Researcher: The target is a bacterial PTS EIIA type-2 domain-containing protein.

Its sequence: MDQHLTENFSIANVITEDLVNLELQATTKEDAIKELTALLYQHNLITDVAGFLEDVFNREKEGMTGLGQGIAIPHGKSDCVTKTSLVVGKTAQPVPWESLDDEPVSIIILFAVRNVEANTLHIKLLQKVAMLLADETFIEELHHATTKEKMIELLSKEPE

The starting minibinder: SILRRVFALSGEVEAKLNYLIEIGPKDPMRWFLSAFAFGKIRNRTRAIARAGTAGENQDELREFYRRLQAIKKEADEMLAE

Modelled complex:
Amino acid sequence: MDQHLTENFSIANVITEDLVNLELQATTKEDAIKELTALLYQHNLITDVAGFLEDVFNREKEGMTGLGQGIAIPHGKSDCVTKTSLVVGKTAQPVPWESLDDEPVSIIILFAVRNVEANTLHIKLLQKVAMLLADETFIEELHHATTKEKMIELLSKEPE
Amino acid sequence: SILRRVFALSGEVEAKLNYLIEIGPKDPMRWFLSAFAFGKIRNRTRAIARAGTAGENQDELREFYRRLQAIKKEADEMLAE
Repeated sequence: MDQHLTENFSIANVITEDLVNLELQATTKEDAIKELTALLYQHNLITDVAGFLEDVFNREKEGMTGLGQGIAIPHGKSDCVTKTSLVVGKTAQPVPWESLDDEPVSIIILFAVRNVEANTLHIKLLQKVAMLLADETFIEELHHATTKEKMIELLSKEPE
Repeated sequence: SILRRVFALSGEVEAKLNYLIEIGPKDPMRWFLSAFAFGKIRNRTRAIARAGTAGENQDELREFYRRLQAIKKEADEMLAE
């Protein structure tokens, strides 16, 4: 019986402290996505800033990425992504964002996904993130986290 | 009891969502929203059970059952694709 390649997957494999910005300066959705994209580019996780932004904004036109409770999960699935990653940011003030509860967003979890991993790693990442965000205590802890180390700790939890 | 029925349906829905993610859903965001909604119900149902408060939460548990039926329908549609 073959074992699944994903038995030991961890969100810690796709995010590091370098991919956390708790002091986003953005006041709009577009600028927040741009600031997070700059982190990806700075760390060589994407090869084309304009191309990646186009993919993210096209996805934003297809449907809401605001889940409610101040959280958004925008996606960029692109050939210009060199390693599937999460980049996470917090804004000082809530930012307008199309959301299920019609409220603004202050925590943005941007998925940067390689096209070749769309049916493998991307799927597992979605599974773990969905289950973590379903926990109201986890949501509170995200809002209260003030260090990159704490953010990584929270995101590395196993969902119940 | 309604609590037992919610747990049983929850297990069924979880198995379907886990199978979908294993084979790769055609619409990952549709799957994500279903899993997110399911997880909220499961977490709250577990909290009710742990506190021993099913008697005080009958209406909420009946609503969870209806919502789990809707999520099951979504999962079945995704599996048929």

Modeller: All structures and outcomes here are computed predictions about the binding interface, not measurements.

Researcher: I'm thinking about K40F in the binder's second helix. K40 hydrogen-bonds to target Q69 and rests against A134. Is it worth it?

Modeller: Probably not; binding is predicted to fall. The variant has no reliable placement on the target. Phenylalanine cannot make lysine's hydrogen bond, and its rigid ring may fit this partly polar spot poorly. The starting design remains the incumbent, the best so far.

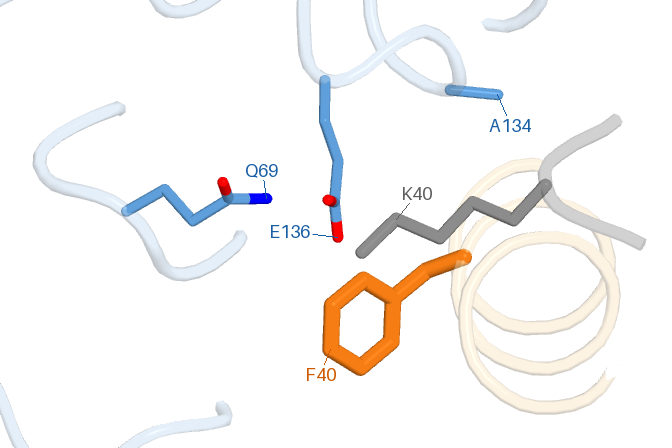
Binder K40F near target Q69, A134 and E136, with the old side chain gray, the new one orange and target residues blue. The close-ups each come from a single predicted structure, whose polar contacts are dashed; the text goes by what most predictions agree on, which may be fewer bonds.

Researcher: Binder F36, one turn earlier, lies against target L67, L133 and A134. How would F36M change the interaction?

Modeller: It likely wouldn't change predicted binding, so the incumbent stays. M36 keeps L67 and L133 but loses A134, while binder F32 picks up target L133. A flexible hydrophobic chain seems an adequate substitute for the ring.

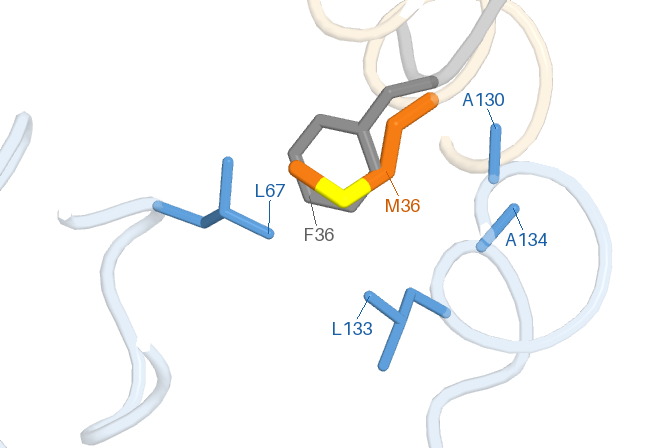
Binder F36M with target L67, A130, L133 and A134.

Researcher: Does F36Y, at that same hydrophobic patch, retain, exceed or fall short of the incumbent's binding?

Modeller: It is predicted to retain it. Y36 keeps phenylalanine's contacts and adds a hydrogen bond to target Q69, while binder I21 loses contact with target Q127. The new bond may only repay the cost of taking the hydroxyl out of water. The mutation isn't kept.

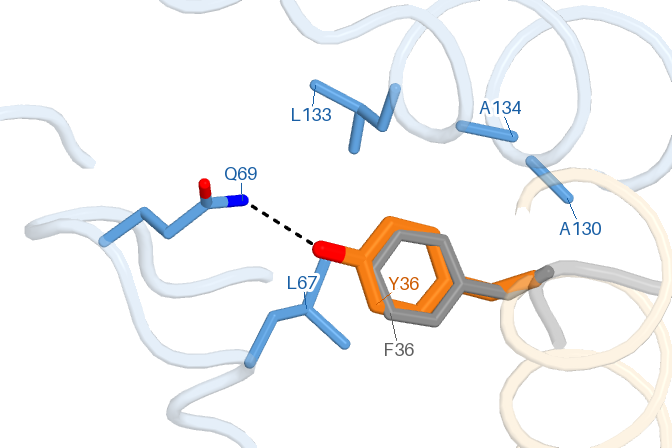
Binder F36Y with target L67, Q69, L133 and A134.

Researcher: Binder F32, also in the second helix, nestles among target L67, I73, L126, V129 and A130. Is F32I worth making?

Modeller: Probably not; weaker binding is expected. No dependable bound arrangement emerges. Isoleucine is shorter and branches near the backbone, so it probably cannot fill this hydrophobic pocket as the ring does.

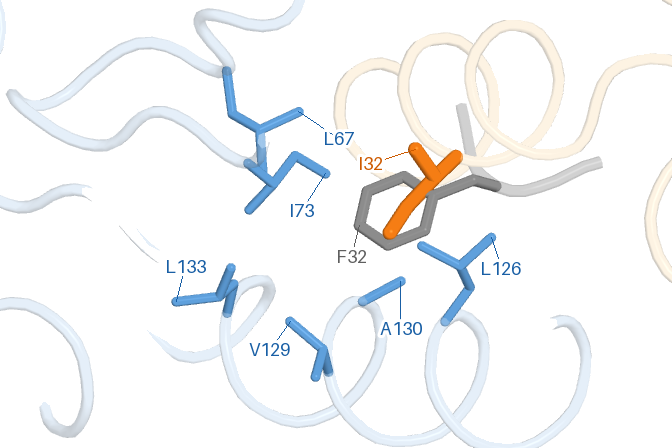
Binder F32I with target L67, I73, L126, V129 and A130.

Researcher: How would F32W, a larger ring in that pocket, change the interaction?

Modeller: It would weaken it, according to the prediction, and the binder's position becomes uncertain. Tryptophan may be too bulky, which suggests that shape matters here as well as hydrophobicity.

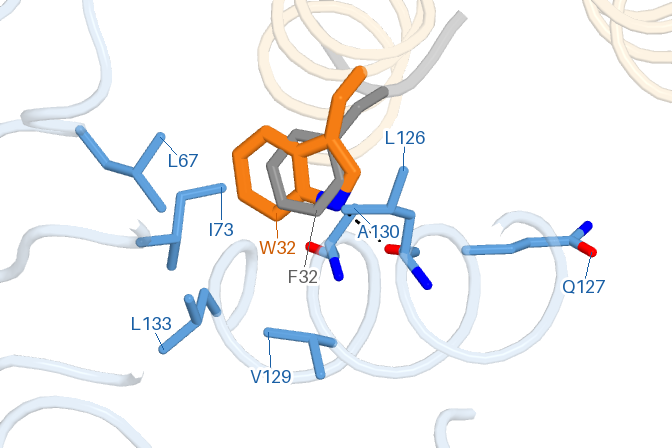
Binder F32W with target L67, I73, L126, V129 and L133.

Researcher: N18, in the binder's first helix, hydrogen-bonds to target Q127. Does N18L match, beat or trail the incumbent?

Modeller: It matches it in predicted binding and isn't adopted. L18 only grazes Q127 and cannot make the side-chain hydrogen bond, so that bond appears to contribute little overall.

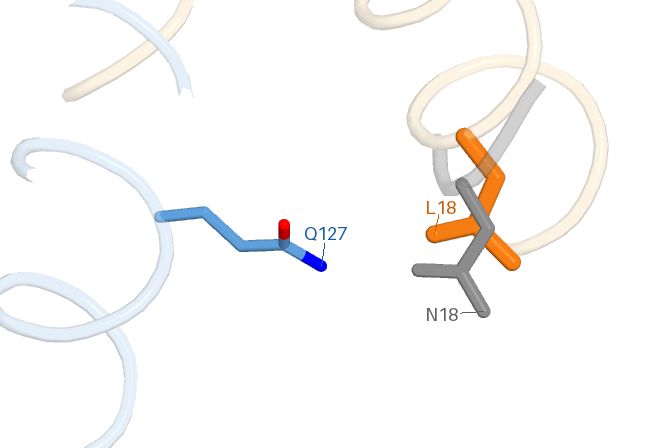
Binder N18L with target Q127.

Researcher: Back to binder K40, with its bond to target Q69 and contact with A134. Is K40W worthwhile?

Modeller: Probably not; a loss of binding is predicted. The complex is too uncertain to read contacts from. As with phenylalanine, a bulky ring seems a poor replacement for a flexible, positively charged chain.

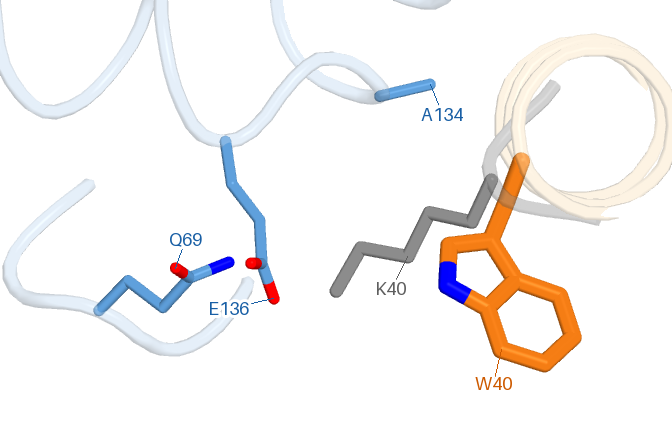
Binder K40W with target Q69, A134 and E136.

Researcher: Binder R46, farther along the second helix, just brushes target E160. What would R46N do to the interaction?

Modeller: Likely nothing; computed binding is about the same, and R46 stays. N46 has no lasting contact with the target, suggesting that the glancing contact is dispensable in this design.

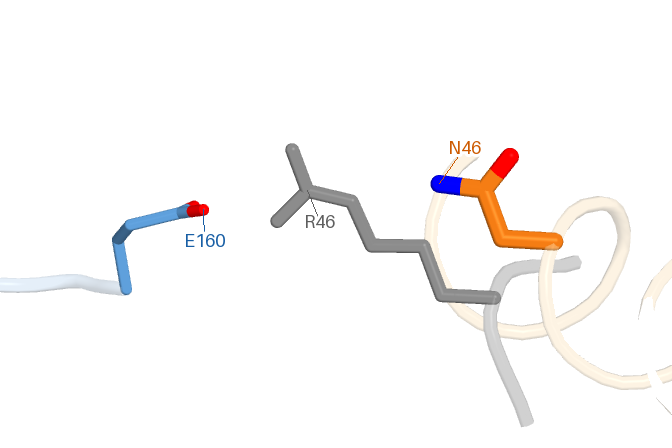
Binder R46N with target E160.

Researcher: F38, in the binder's second helix, makes no consistent target contact. Does F38R retain, exceed or fall short of the incumbent's binding?

Modeller: It falls short in the prediction, with no trustworthy docked arrangement. Target contacts don't explain this. The phenylalanine may support the binder's own fold in a way a charged residue cannot.

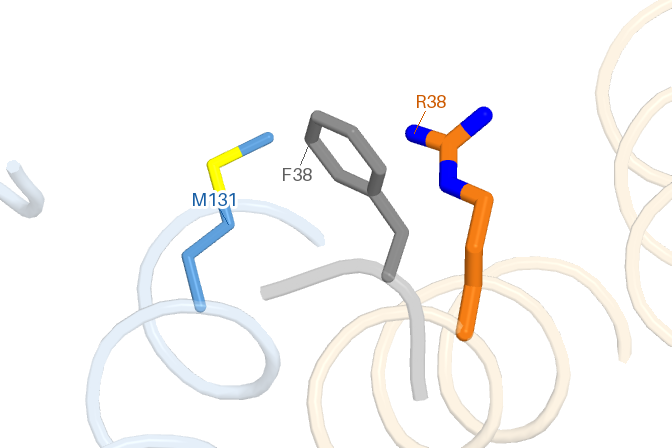
Binder F38R with target M131.

Researcher: I'm considering N43G in the same helix. Binder N43 hydrogen-bonds to the backbone of target A134. Worth it?

Modeller: Not for binding; no change is expected, so the incumbent stands. G43 no longer engages the target. This looks like another hydrogen bond the interface can spare.

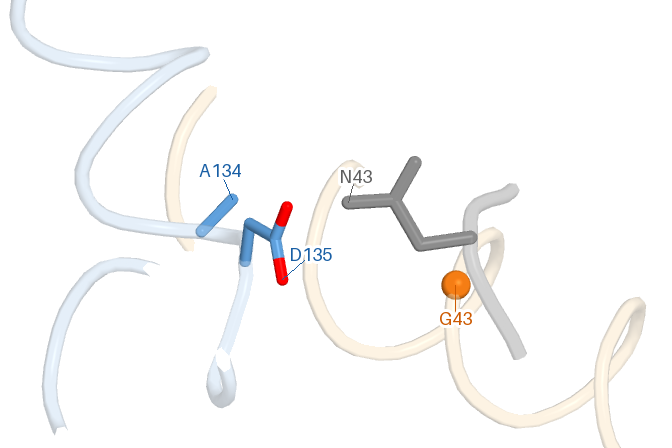
Binder N43G with target A134 and D135.

Researcher: I21, in the binder's first helix, leans on target I123 and Q127. How would I21A change the interaction?

Modeller: It is predicted to strengthen it, and this variant becomes the incumbent. A21 only skims those residues, so added contact isn't the explanation. Perhaps isoleucine crowds the target's helix, or alanine, a good helix former, steadies the binder's own.

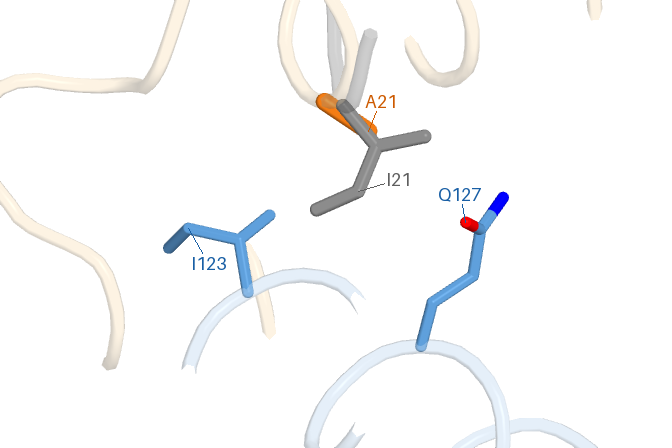
Binder I21A with target I123 and Q127.

Researcher: With I21A in place, binder K40 touches only target A134. Does K40E match, beat or trail this incumbent?

Modeller: It trails far behind in predicted binding, and no convincing complex forms. Reversing the charge may bring repulsion from the target's nearby D135 and E136. A preference for positive charge here would also fit the losses with both aromatic replacements.

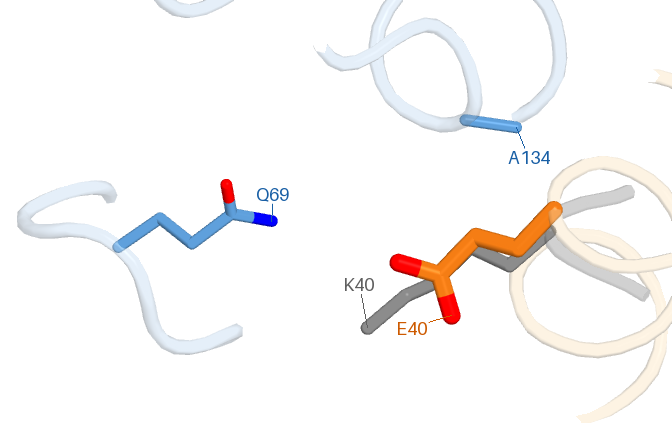
Binder K40E with target Q69 and A134.

Researcher: Binder F32 still sits among target L67, I73, L126, V129 and A130. Would F32L be worth it?

Modeller: Probably not; binding is predicted to fall sharply. The binder cannot be placed with any certainty. Leucine is hydrophobic, but its forked tip probably lacks the reach and flat face that suit this pocket.

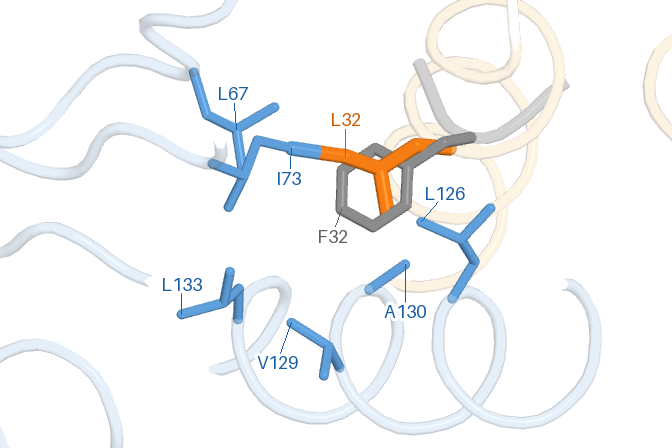
Binder F32L with target L67, I73, L126, V129 and A130.

Researcher: How would F32M, an unbranched chain among those same residues, affect the interaction?

Modeller: It would weaken the modelled binding, so F32 stays. M32 holds on to target I73, L126, V129 and A130 but loses L67. Methionine seems to adapt to the pocket without filling it as well as phenylalanine.

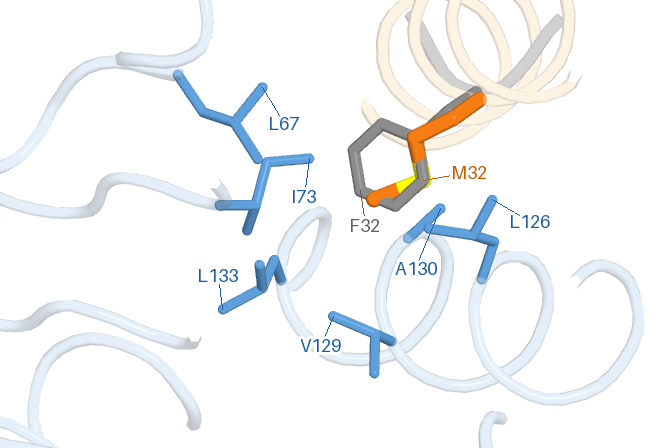
Binder F32M with target L67, I73, L126, V129 and A130.

Researcher: Binder R46 still has only a marginal contact with target E160. Does R46H retain, exceed or fall short of the incumbent's binding?

Modeller: It is expected to fall short. H46 makes no persistent target contact, but neither does asparagine, which is tolerated in the starting design. Losing E160 alone therefore doesn't explain it; histidine itself or the I21A background may matter.

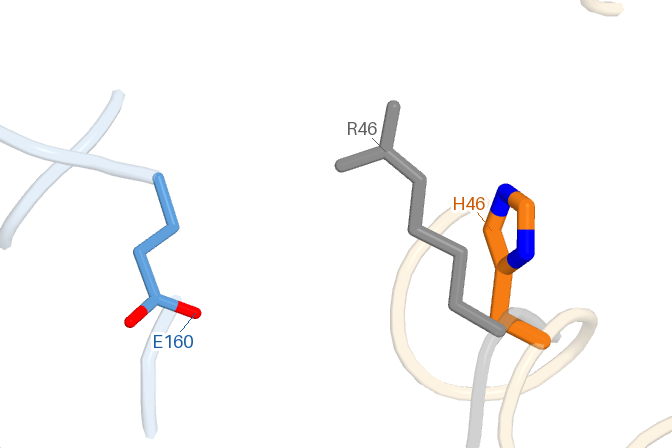
Binder R46H with target E160.

Researcher: I'm thinking about F36L, where the binder's ring meets target L67, L133 and A134. Worth it?

Modeller: Probably, yes. A gain in binding is predicted, and F36L joins I21A in the incumbent. L36 keeps L133 and A134 while giving up L67, and binder K40 regains its hydrogen bond to target Q69. The more compact side chain may let the helix settle more comfortably against the target.

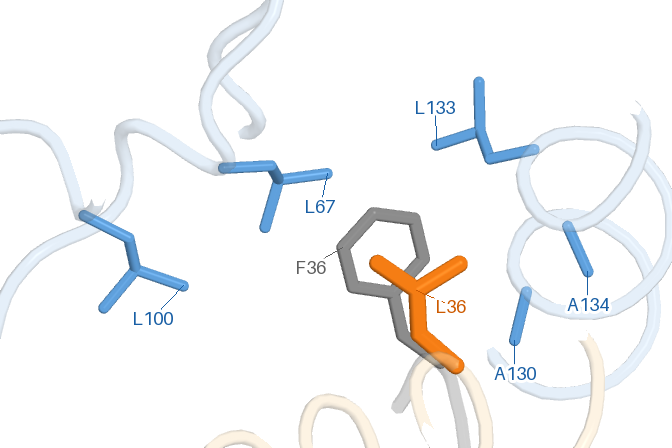
Binder F36L with target L67, A130, L133 and A134.

Researcher: G39, in the binder's second helix, scarcely reaches target A134. How would G39Y change the interaction?

Modeller: It would strengthen predicted binding, so it is carried forward. Y39 hydrogen-bonds to target Q127 and lies against Q127, A130 and M131. Binder R42 gains a hydrogen bond to the backbone of target E160, while binder K40 loses its bond to Q69. Tyrosine probably covers surface that glycine leaves bare, and replacing glycine may also stiffen the helix.

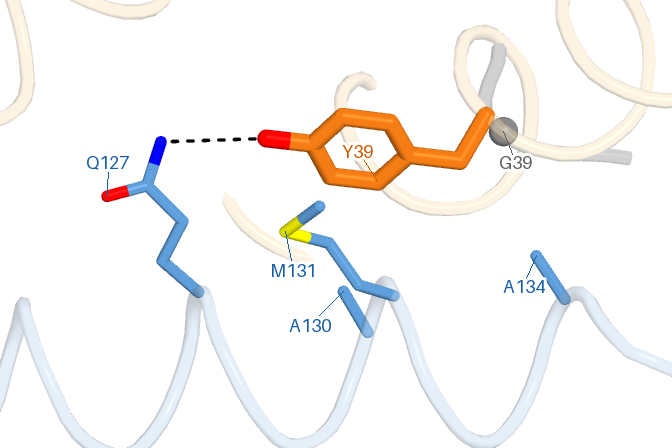
Binder G39Y with target Q127, A130, M131 and A134.

Researcher: Which variant is best overall?

Modeller: The one combining I21A, F36L and G39Y. Its predicted binding is far better than the starting design's, and its interface is modelled with confidence.

Its sequence: SILRRVFALSGEVEAKLNYLAEIGPKDPMRWFLSALAFYKIRNRTRAIARAGTAGENQDELREFYRRLQAIKKEADEMLAE

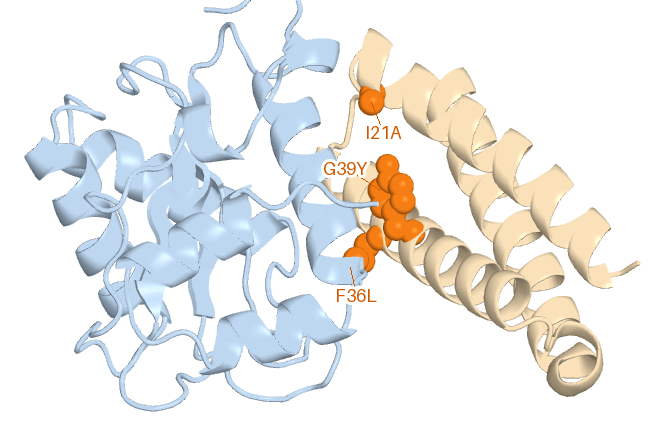
The whole final complex, with the target pale blue, the binder pale orange and side chains that differ from the start as orange spheres.

Researcher: What does this target want from a binder?

Modeller: The predictions favor a helix that presents well-fitted hydrophobic side chains to target L67, I73 and the helical stretch from I123 to A134. Binder position 32 appears to be the anchor, with phenylalanine preferred over isoleucine, leucine, methionine and tryptophan. Position 36 is more forgiving: it accepts phenylalanine, methionine or tyrosine, and does best with leucine. Position 39 favors tyrosine, with a ring for target A130 and M131 and a hydroxyl for Q127, while position 21 favors small alanine over isoleucine.

Binder P25, P28, M29 and W31 also line the interface, around target I73 and H122 to Q127, though no variant tests them. The hydrogen bonds from binder N18 and N43 each seem expendable, so a hydrogen bond in a structure is not enough to mark a residue as important.

The predictions also favor keeping lysine at binder position 40, avoiding aromatic rings and especially glutamate there. They argue against arginine at 38 and histidine at 46 too, so even a position with little direct target contact needs care.